The target was a bacterial DUF4375 domain-containing protein.

Target sequence: MATTEERDIFNNEYVQIYTNGSGNIVLLFQNEVEKTLAIGEQMNEINEEAYMNGYNWDAFFNYYLEENAPDILESMESDPEAGSYAAYFEDTAENEQKAKRFADIIISLIENEEEIYKILREKGDEIEWD

Starting minibinder: VSLFFRLRRSKPLNEAKRIYRRIFRLVRKLGDPETIEALFRELYEAAAKLDPDERAYYERQAARLQAWAARRYERARRRQQ

In silico complex, binder last:
């Protein structure tokens, strides 16, 4: 049963997870802080279509999760914007763990950005950029 | 960052979002520059209808998108020469 209580689940400089008053777990990715903006600019240098607004971060994450954690992708719905990215999960214990795994994936990618660049160089034409 | 998602499903905000995304997709595909310029004018007009914080947000996003468009079309033009 989904709870209507608001609670913070995880907080890091790049990603937050919390519940809202509507029965959802929300993951927010901070795509416009100094580090993530720099990564996005480098991604766009590597691939001319990869202008990293929230819509293209959504495209990248969809590709990555399909390859590496499709169970997370199956349980989430993204809500991208020009300058932001959110992923929504139904508020269950299983989905809370999936959201935490996604946050861990994001942090690992941002802190090891060469993995992102390798993906863009080798597989960038397979990504369905928005 | 997420100010707009849950509390602000207004028609002017949805219009700005729709226009932004259309410009973005056209620039990615190197669409017609005159169409893109007209859409930027429409985007700034749509942003002018928003509350001050939302307007500032979309003006910043429009300016960033314009800068990327300029770089993308300049690079494409040079490849043709």
């Amino acid at each position: 049963m989904a709870t209507t209580e608001e609670r913070d689940i995880f907080n890091n400089e790049y990603v937050q997870i919390y519940t809202n008053g509507s029965g959802n777990i929300v993951l927010l990715f901070q795509n416009e802080v100094e580090k993530t903006l720099a990564i996005g600019e480098q991604m766009n240098e590597i691939n001319e279509e990869a202008y990293m607004n929230g819509y293209n971060w959504d495209a990248f994450f969809n590709y990555y999760l399909e390859e590496n954690a499709p169970d997370i992708l199956e349980s989430m719905e993204s809500d991208p914007e020009a300058g932001s990215y959110a992923a929504y999960f139904e508020d269950t214990a299983e989905n809370e763990q999936k959201a935490k795994r996604f946050a861990d994936i994001i942090i690992s990618l941002i802190e090891n950005e060469e993995e992102i660049y390798k993906i863009l160089r080798e597989k960038g034409d397979e990504i369905e950029w928005d | 960052v997420s100010l707009f998602f849950r509390l602000r499903r207004s028609k002017p905000l949805n219009e700005a979002k729709r226009i932004y995304r259309r410009i973005f997709r056209l620039v990615r595909k190197l669409g017609d520059p005159e169409t893109i310029e007209a859409l930027f004018r429409e985007l700034y007009e749509a942003a002018a209808k928003l509350d001050p914080d939302e307007r500032a947000y979309y003006e910043r996003q429009a300016a960033r998108l314009q800068a990327w468009a300029a770089r993308r079309y300049e690079r494409a033009r040079r490849r043709q020469q």

Nothing here rests on a binding measurement; every structure and every effect was predicted.

We began with the binder mutations L3→Y + Q61→E. L3, in the N-terminal loop, had no stable partner, while Q61, in helix 3, hydrogen-bonded to target E32 and lay against A82. With both installed, the design was predicted to be a superior binder, and it became the template. Y3 now rested on target Y18 and L28, whereas E61 kept A82 but brought a like charge near E32. The added aromatic contact may have outweighed that repulsion, though neither mutation was tested alone.

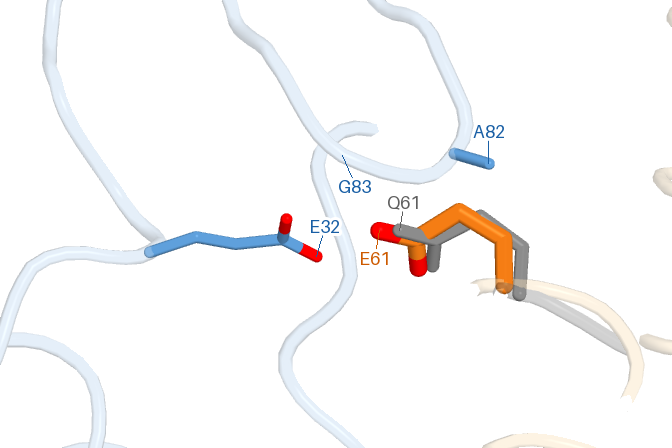
Q61→E beside target E32, A82 and G83, with the old side chain gray, the new one orange and the target blue. Each close-up shows one of several predicted models, with close polar atoms joined by dashes; the description keeps to bonds found in a majority of the models.

Next came R9→K + R72→Q. Loop residue R9 formed a salt bridge with target D79, and R72, in helix 3, with E48. Following these mutations, predicted binding was sharply reduced. K9 held no partner and Q72 only grazed E48. Lysine kept the charge, so arginine's reach and shape may have mattered at position 9.

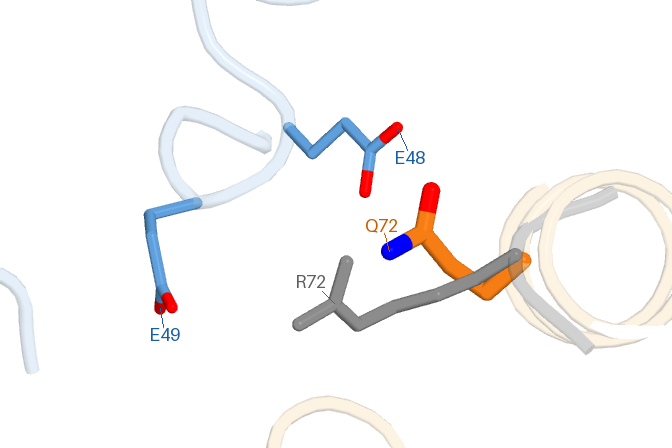
R72→Q with target E48 and E49.

Y57→E + R75→H changed helix 3, where Y57 hydrogen-bonded to the target backbone at A82 and G83, and R75 paired with target E45. In the calculation, this appeared to compromise binding severely. Both interactions vanished, and E57 sat near target E81, probably adding repulsion.

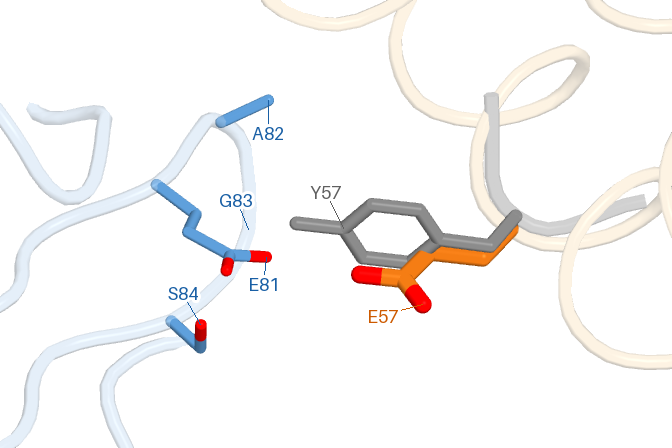
Y57→E with target E81, A82, G83 and S84.

In F24→Q + R79→D, the helix 1 phenylalanine had nestled among target Y51, N53, Y55, N56 and D130, and helix 3's R79 had bridged to E48. The predicted effect on binding was about neutral, so the template stayed. D79 of the binder found no partner, but Q24 hydrogen-bonded to target N53 and D130, perhaps replacing the ring's contribution.

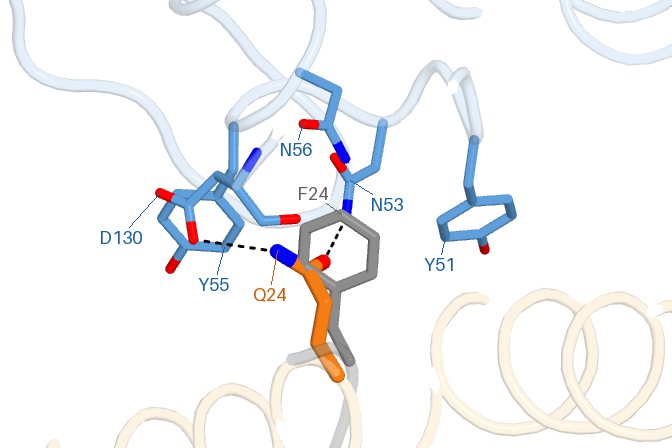
F24→Q among target Y51, N53, Y55, N56 and D130.

Then we had Y20→F + R72→H. Y20, in helix 1, hydrogen-bonded to target N53 and touched Y55 and A82; R72 paired with E48. In this variant, modelled recognition of the target was far poorer. F20 kept the ring contacts but lacked the hydroxyl for N53, and H72 scarcely reached E48. Either loss could have been responsible.

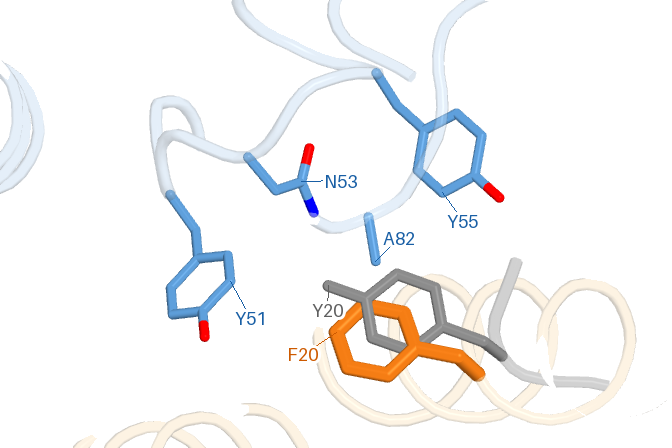
Y20→F with target Y51, N53, Y55 and A82.

F5→P + L7→E altered loop residues that had no lasting contact with the target. With these installed, the model gave a superior binder, which became the new template. P5 only brushed target Y88, but E7 hydrogen-bonded to N20 and Y88, and binder Y3 gained contacts with target D79, S84 and A86. Proline may have stiffened the loop while glutamate helped secure it.

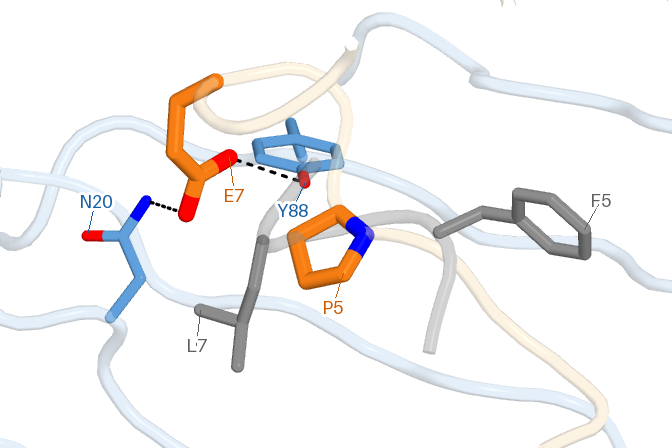
L7→E + F5→P near target N20 and Y88, with the old binder laid onto the new pose.

On that template came R8→H + R75→F. Loop residue R8 formed a salt bridge with target E6, and R75 now leaned on E48. Following the mutations, computed binding was essentially unaltered. H8 let go of the target and F75 still touched E48, suggesting that neither charge was essential.

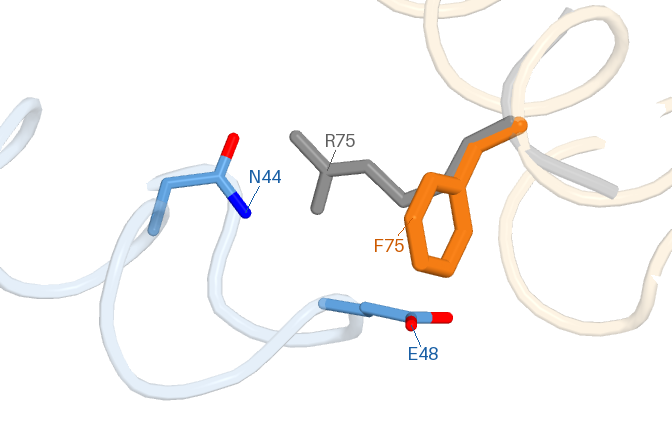
R75→F with target N44 and E48.

Y57→W + Y58→F replaced neighboring tyrosines, the first bonded to the target backbone at A82 and G83, the second to E81. By prediction, this appeared to compromise binding. W57 merely rested on G83, and F58 lost its contact, plausibly because both hydroxyls were gone.

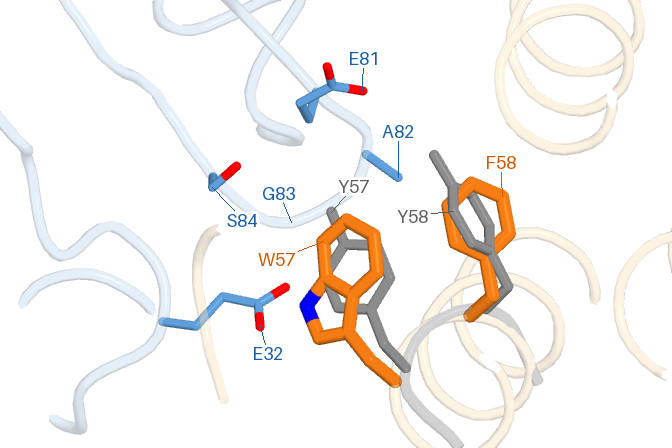
Y57→W + Y58→F with target E32, E81, A82, G83 and S84.

For F24→S + E61→D, the ring had lain against target Y51, N53, N56 and D130, and the glutamate against A82 and G83, near E32. The modelled effect was roughly neutral. S24 hydrogen-bonded to N53, and D61 to the backbone of G83, while staying near E32. These polar contacts may have offset the lost bulk.

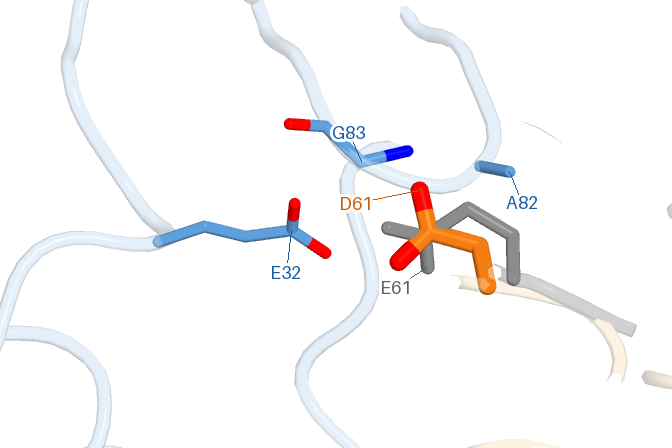
E61→D with target E32, A82 and G83.

R8→K + E61→N revisited the arginine paired with target E6 and the acid beside target E32. In this variant, predicted recognition was intact, though no better. K8 kept the salt bridge, and N61 hydrogen-bonded to E32. Removing the like charge brought no evident gain, so that repulsion was probably mild.

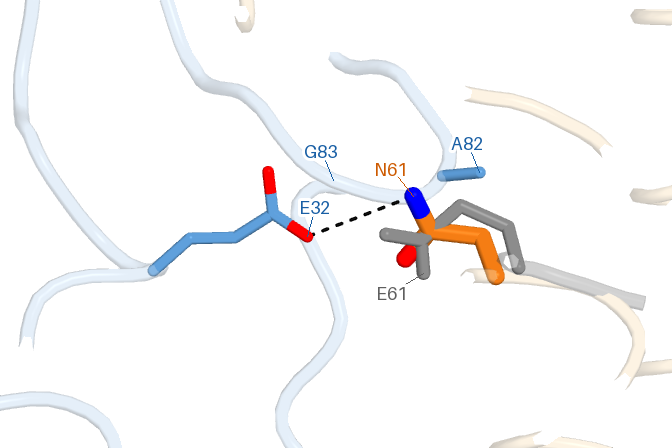
E61→N with target E32, A82 and G83.

K17→F + R21→H changed helix 1. K17 bridged to target D79 and E81 and bonded to the backbone of P80; R21 lay on Y55 and paired with D130. With both installed, the design was expected to be an inferior binder. F17 only touched E81, while H21 kept Y55 and made a hydrogen bond to D130. Giving up both charges against an acidic surface was the likely cost.

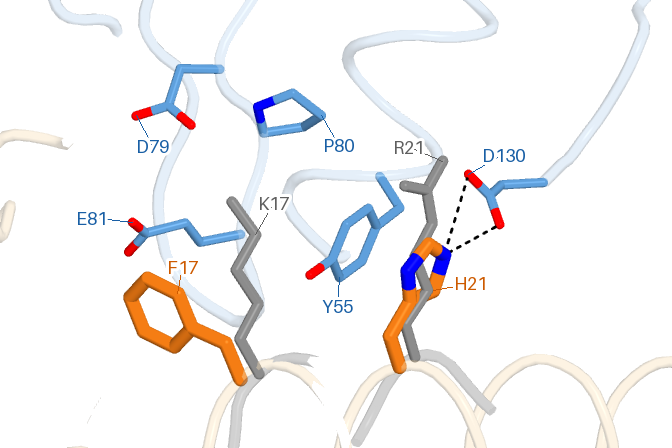
K17→F + R21→H with target Y55, D79, P80, E81 and D130.

We moved to R6→H + R72→E. Loop residue R6 paired with target E77, lay along D79 and Y88, and bonded to Y88 through its backbone; R72 held E48. Following these mutations, modelled binding was reduced. H6 still touched D79 and Y88 but lost both polar links, and E72 hardly met E48. Again, lost salt bridges offered a plausible explanation.

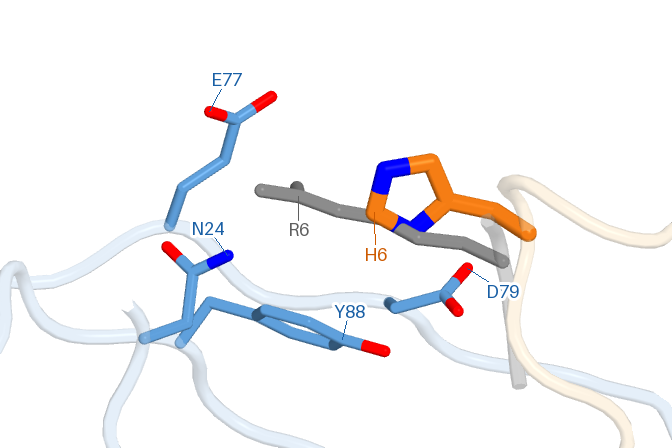
R6→H with target N24, E77, D79 and Y88.

K17→I + Y58→E replaced the lysine bridging target D79 and E81, and the tyrosine bonded to E81. Computationally, this appeared to be neutral. I17 simply touched E81, and E58 put a like charge beside it. The contacts did not explain this tolerance, but it shifted suspicion for the earlier losses toward binder positions 21 and 57.

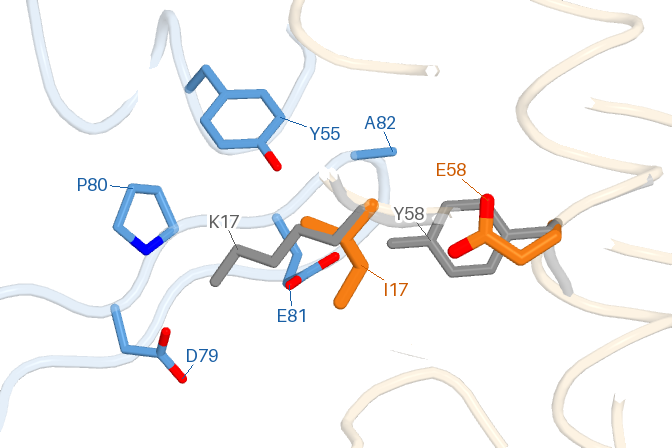
K17→I + Y58→E with target Y55, D79, P80, E81 and A82.

K17→R + R75→E changed that same lysine, along with the arginine resting on target E48. The predicted effect was about neutral. R17 preserved the bridges to target D79 and E81, and E75 sat near E48 without apparent penalty, suggesting that position 75 contributed little.

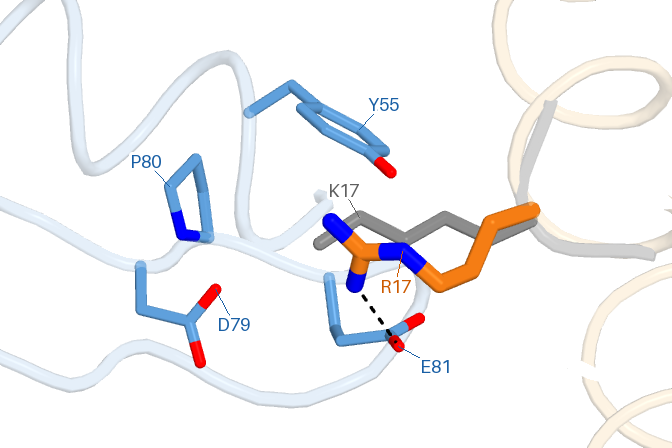
K17→R with target Y55, D79, P80 and E81.

In R6→A + R28→W, R6 had paired with target E77. R28, in helix 1, had bridged to E49, touched W129 and bonded to the backbone of D130. Modelled recognition in this variant was much poorer. A6 barely reached target D79 and Y88, while W28 lay on E48 and E49, hydrogen-bonding to the latter. The ring apparently could not make up for the arginines lost at separate acidic patches.

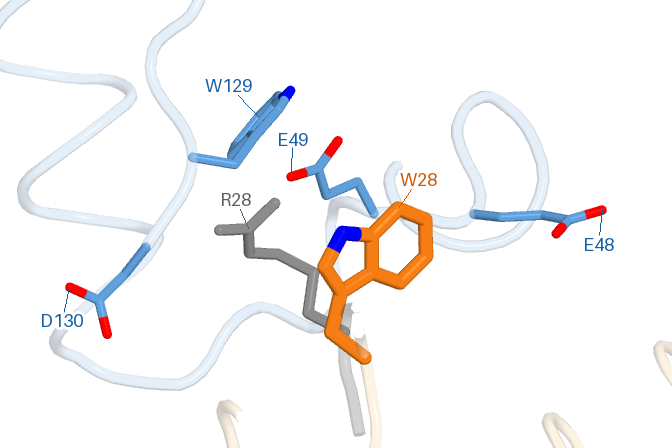
R28→W with target E48, E49, W129 and D130.

Then came R9→N + L65→M. R9 bridged to target D79 and E81 in this template, and L65, in helix 3, rested on Y51. With these installed, the prediction was an inferior binder. M65 kept Y51, but N9 had no partner, the pose shifted, and binder Y3 lost its contacts with target D79, S84 and A86. R9 may have helped hold the loop in place.

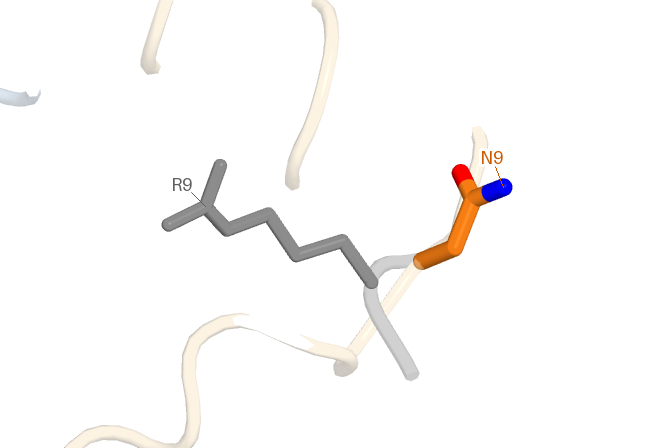
R9→N, with the old binder laid onto the new pose and no target residue close enough to draw.

R9→Y + Y57→F replaced that arginine again, along with the tyrosine bonded to the target backbone at A82 and G83. Following the mutations, computed binding was reduced. Y9 made no stable contact, and F57 kept its packing but lost the hydrogen bonds. This fitted a need for arginine at 9, a hydroxyl at 57, or both.

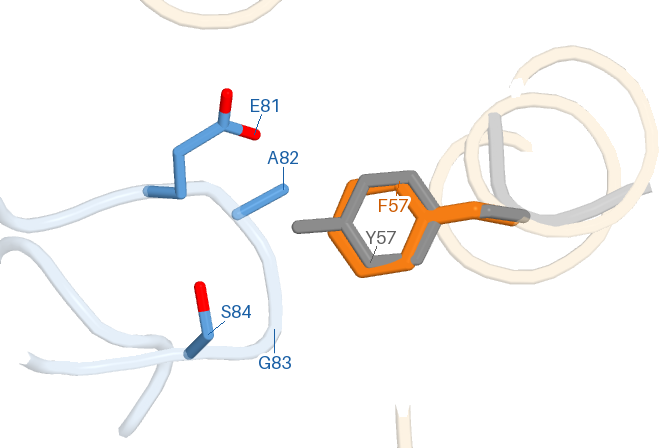
Y57→F with target E81, A82, G83 and S84.

R8→M + F24→A removed the salt bridge to target E6 and the ring lying against target Y51, N53, N56 and D130. In the model, this appeared to be neutral. M8 had no partner, A24 only skimmed N53, and binder E7 lost its hydrogen bonds. Position 24 thus seemed to need neither bulk nor a replacement hydrogen bond, and E7's bonds also looked dispensable.

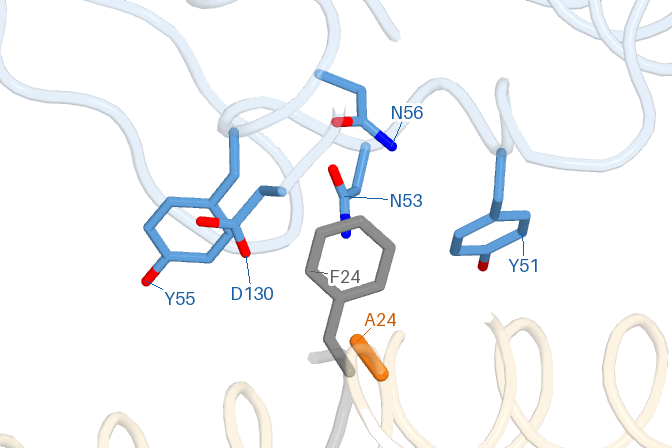
F24→A among target Y51, N53, Y55, N56 and D130.

Y3→L + F24→N changed that ring again, plus the tyrosine that touched target L28, S84 and A86 and bonded to D79 and Y88. The predicted effect was about neutral. L3 disengaged, while N24 hydrogen-bonded to target N53 and D130, and binder S2 and F4 picked up target L28 and E81. Those gains may have compensated, or Y3 mattered less than its contacts suggested.

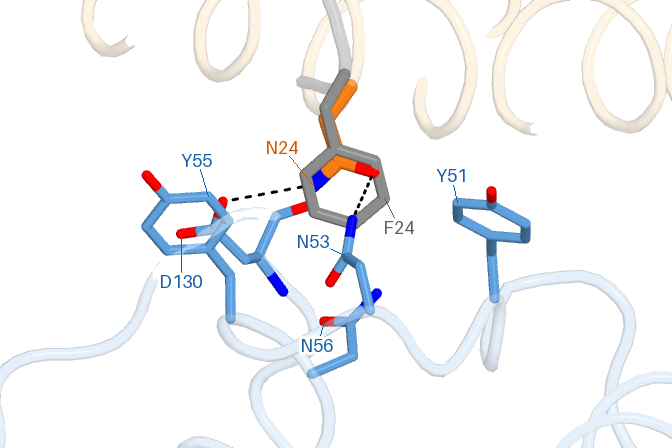
F24→N among target Y51, N53, Y55, N56 and D130.

The best design therefore carried L3→Y + F5→P + L7→E + Q61→E. It was predicted to bind better than the starting design, with a confidently modelled interface.

Final sequence: VSYFPRERRSKPLNEAKRIYRRIFRLVRKLGDPETIEALFRELYEAAAKLDPDERAYYEREAARLQAWAARRYERARRRQQ

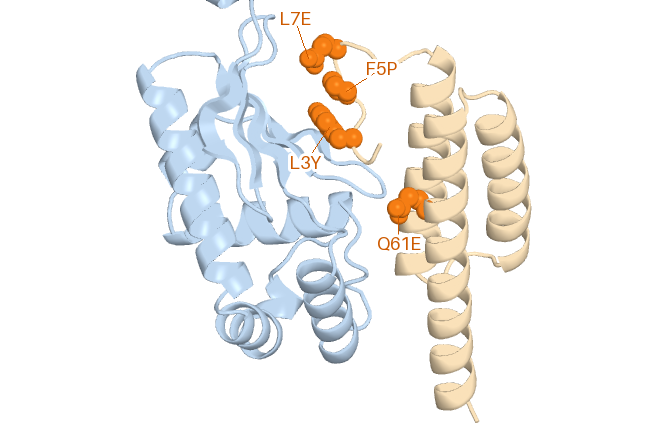
The final complex, with the target pale blue, the binder pale orange and the side chains that differ from the start as orange spheres.

So what did this acidic target want? The predictions favored binder arginines at 6 for target E77, at 9 for D79 and E81, and at 72 for E48, together with tyrosine at 57 for the A82–G83 backbone. Every variant that changed one of these fared worse, although mutations always came in pairs. Thinner evidence supported binder R21 for target D130, R28 for E49, and Y20 for N53. Binder L65 and W68 covered target Y51, but their importance was never isolated.

Both predicted gains included mutations in the N-terminal loop, leaving Y3, P5 and E7 as a favored combination with no clear individual credit. Binder positions 8, 17, 24, 58, 61, 75 and 79 each accepted quite different chemistry in at least one variant. What the predictions argued against was replacing the key arginines, even with lysine at 9, or giving up the tyrosine hydroxyls at 20 and 57.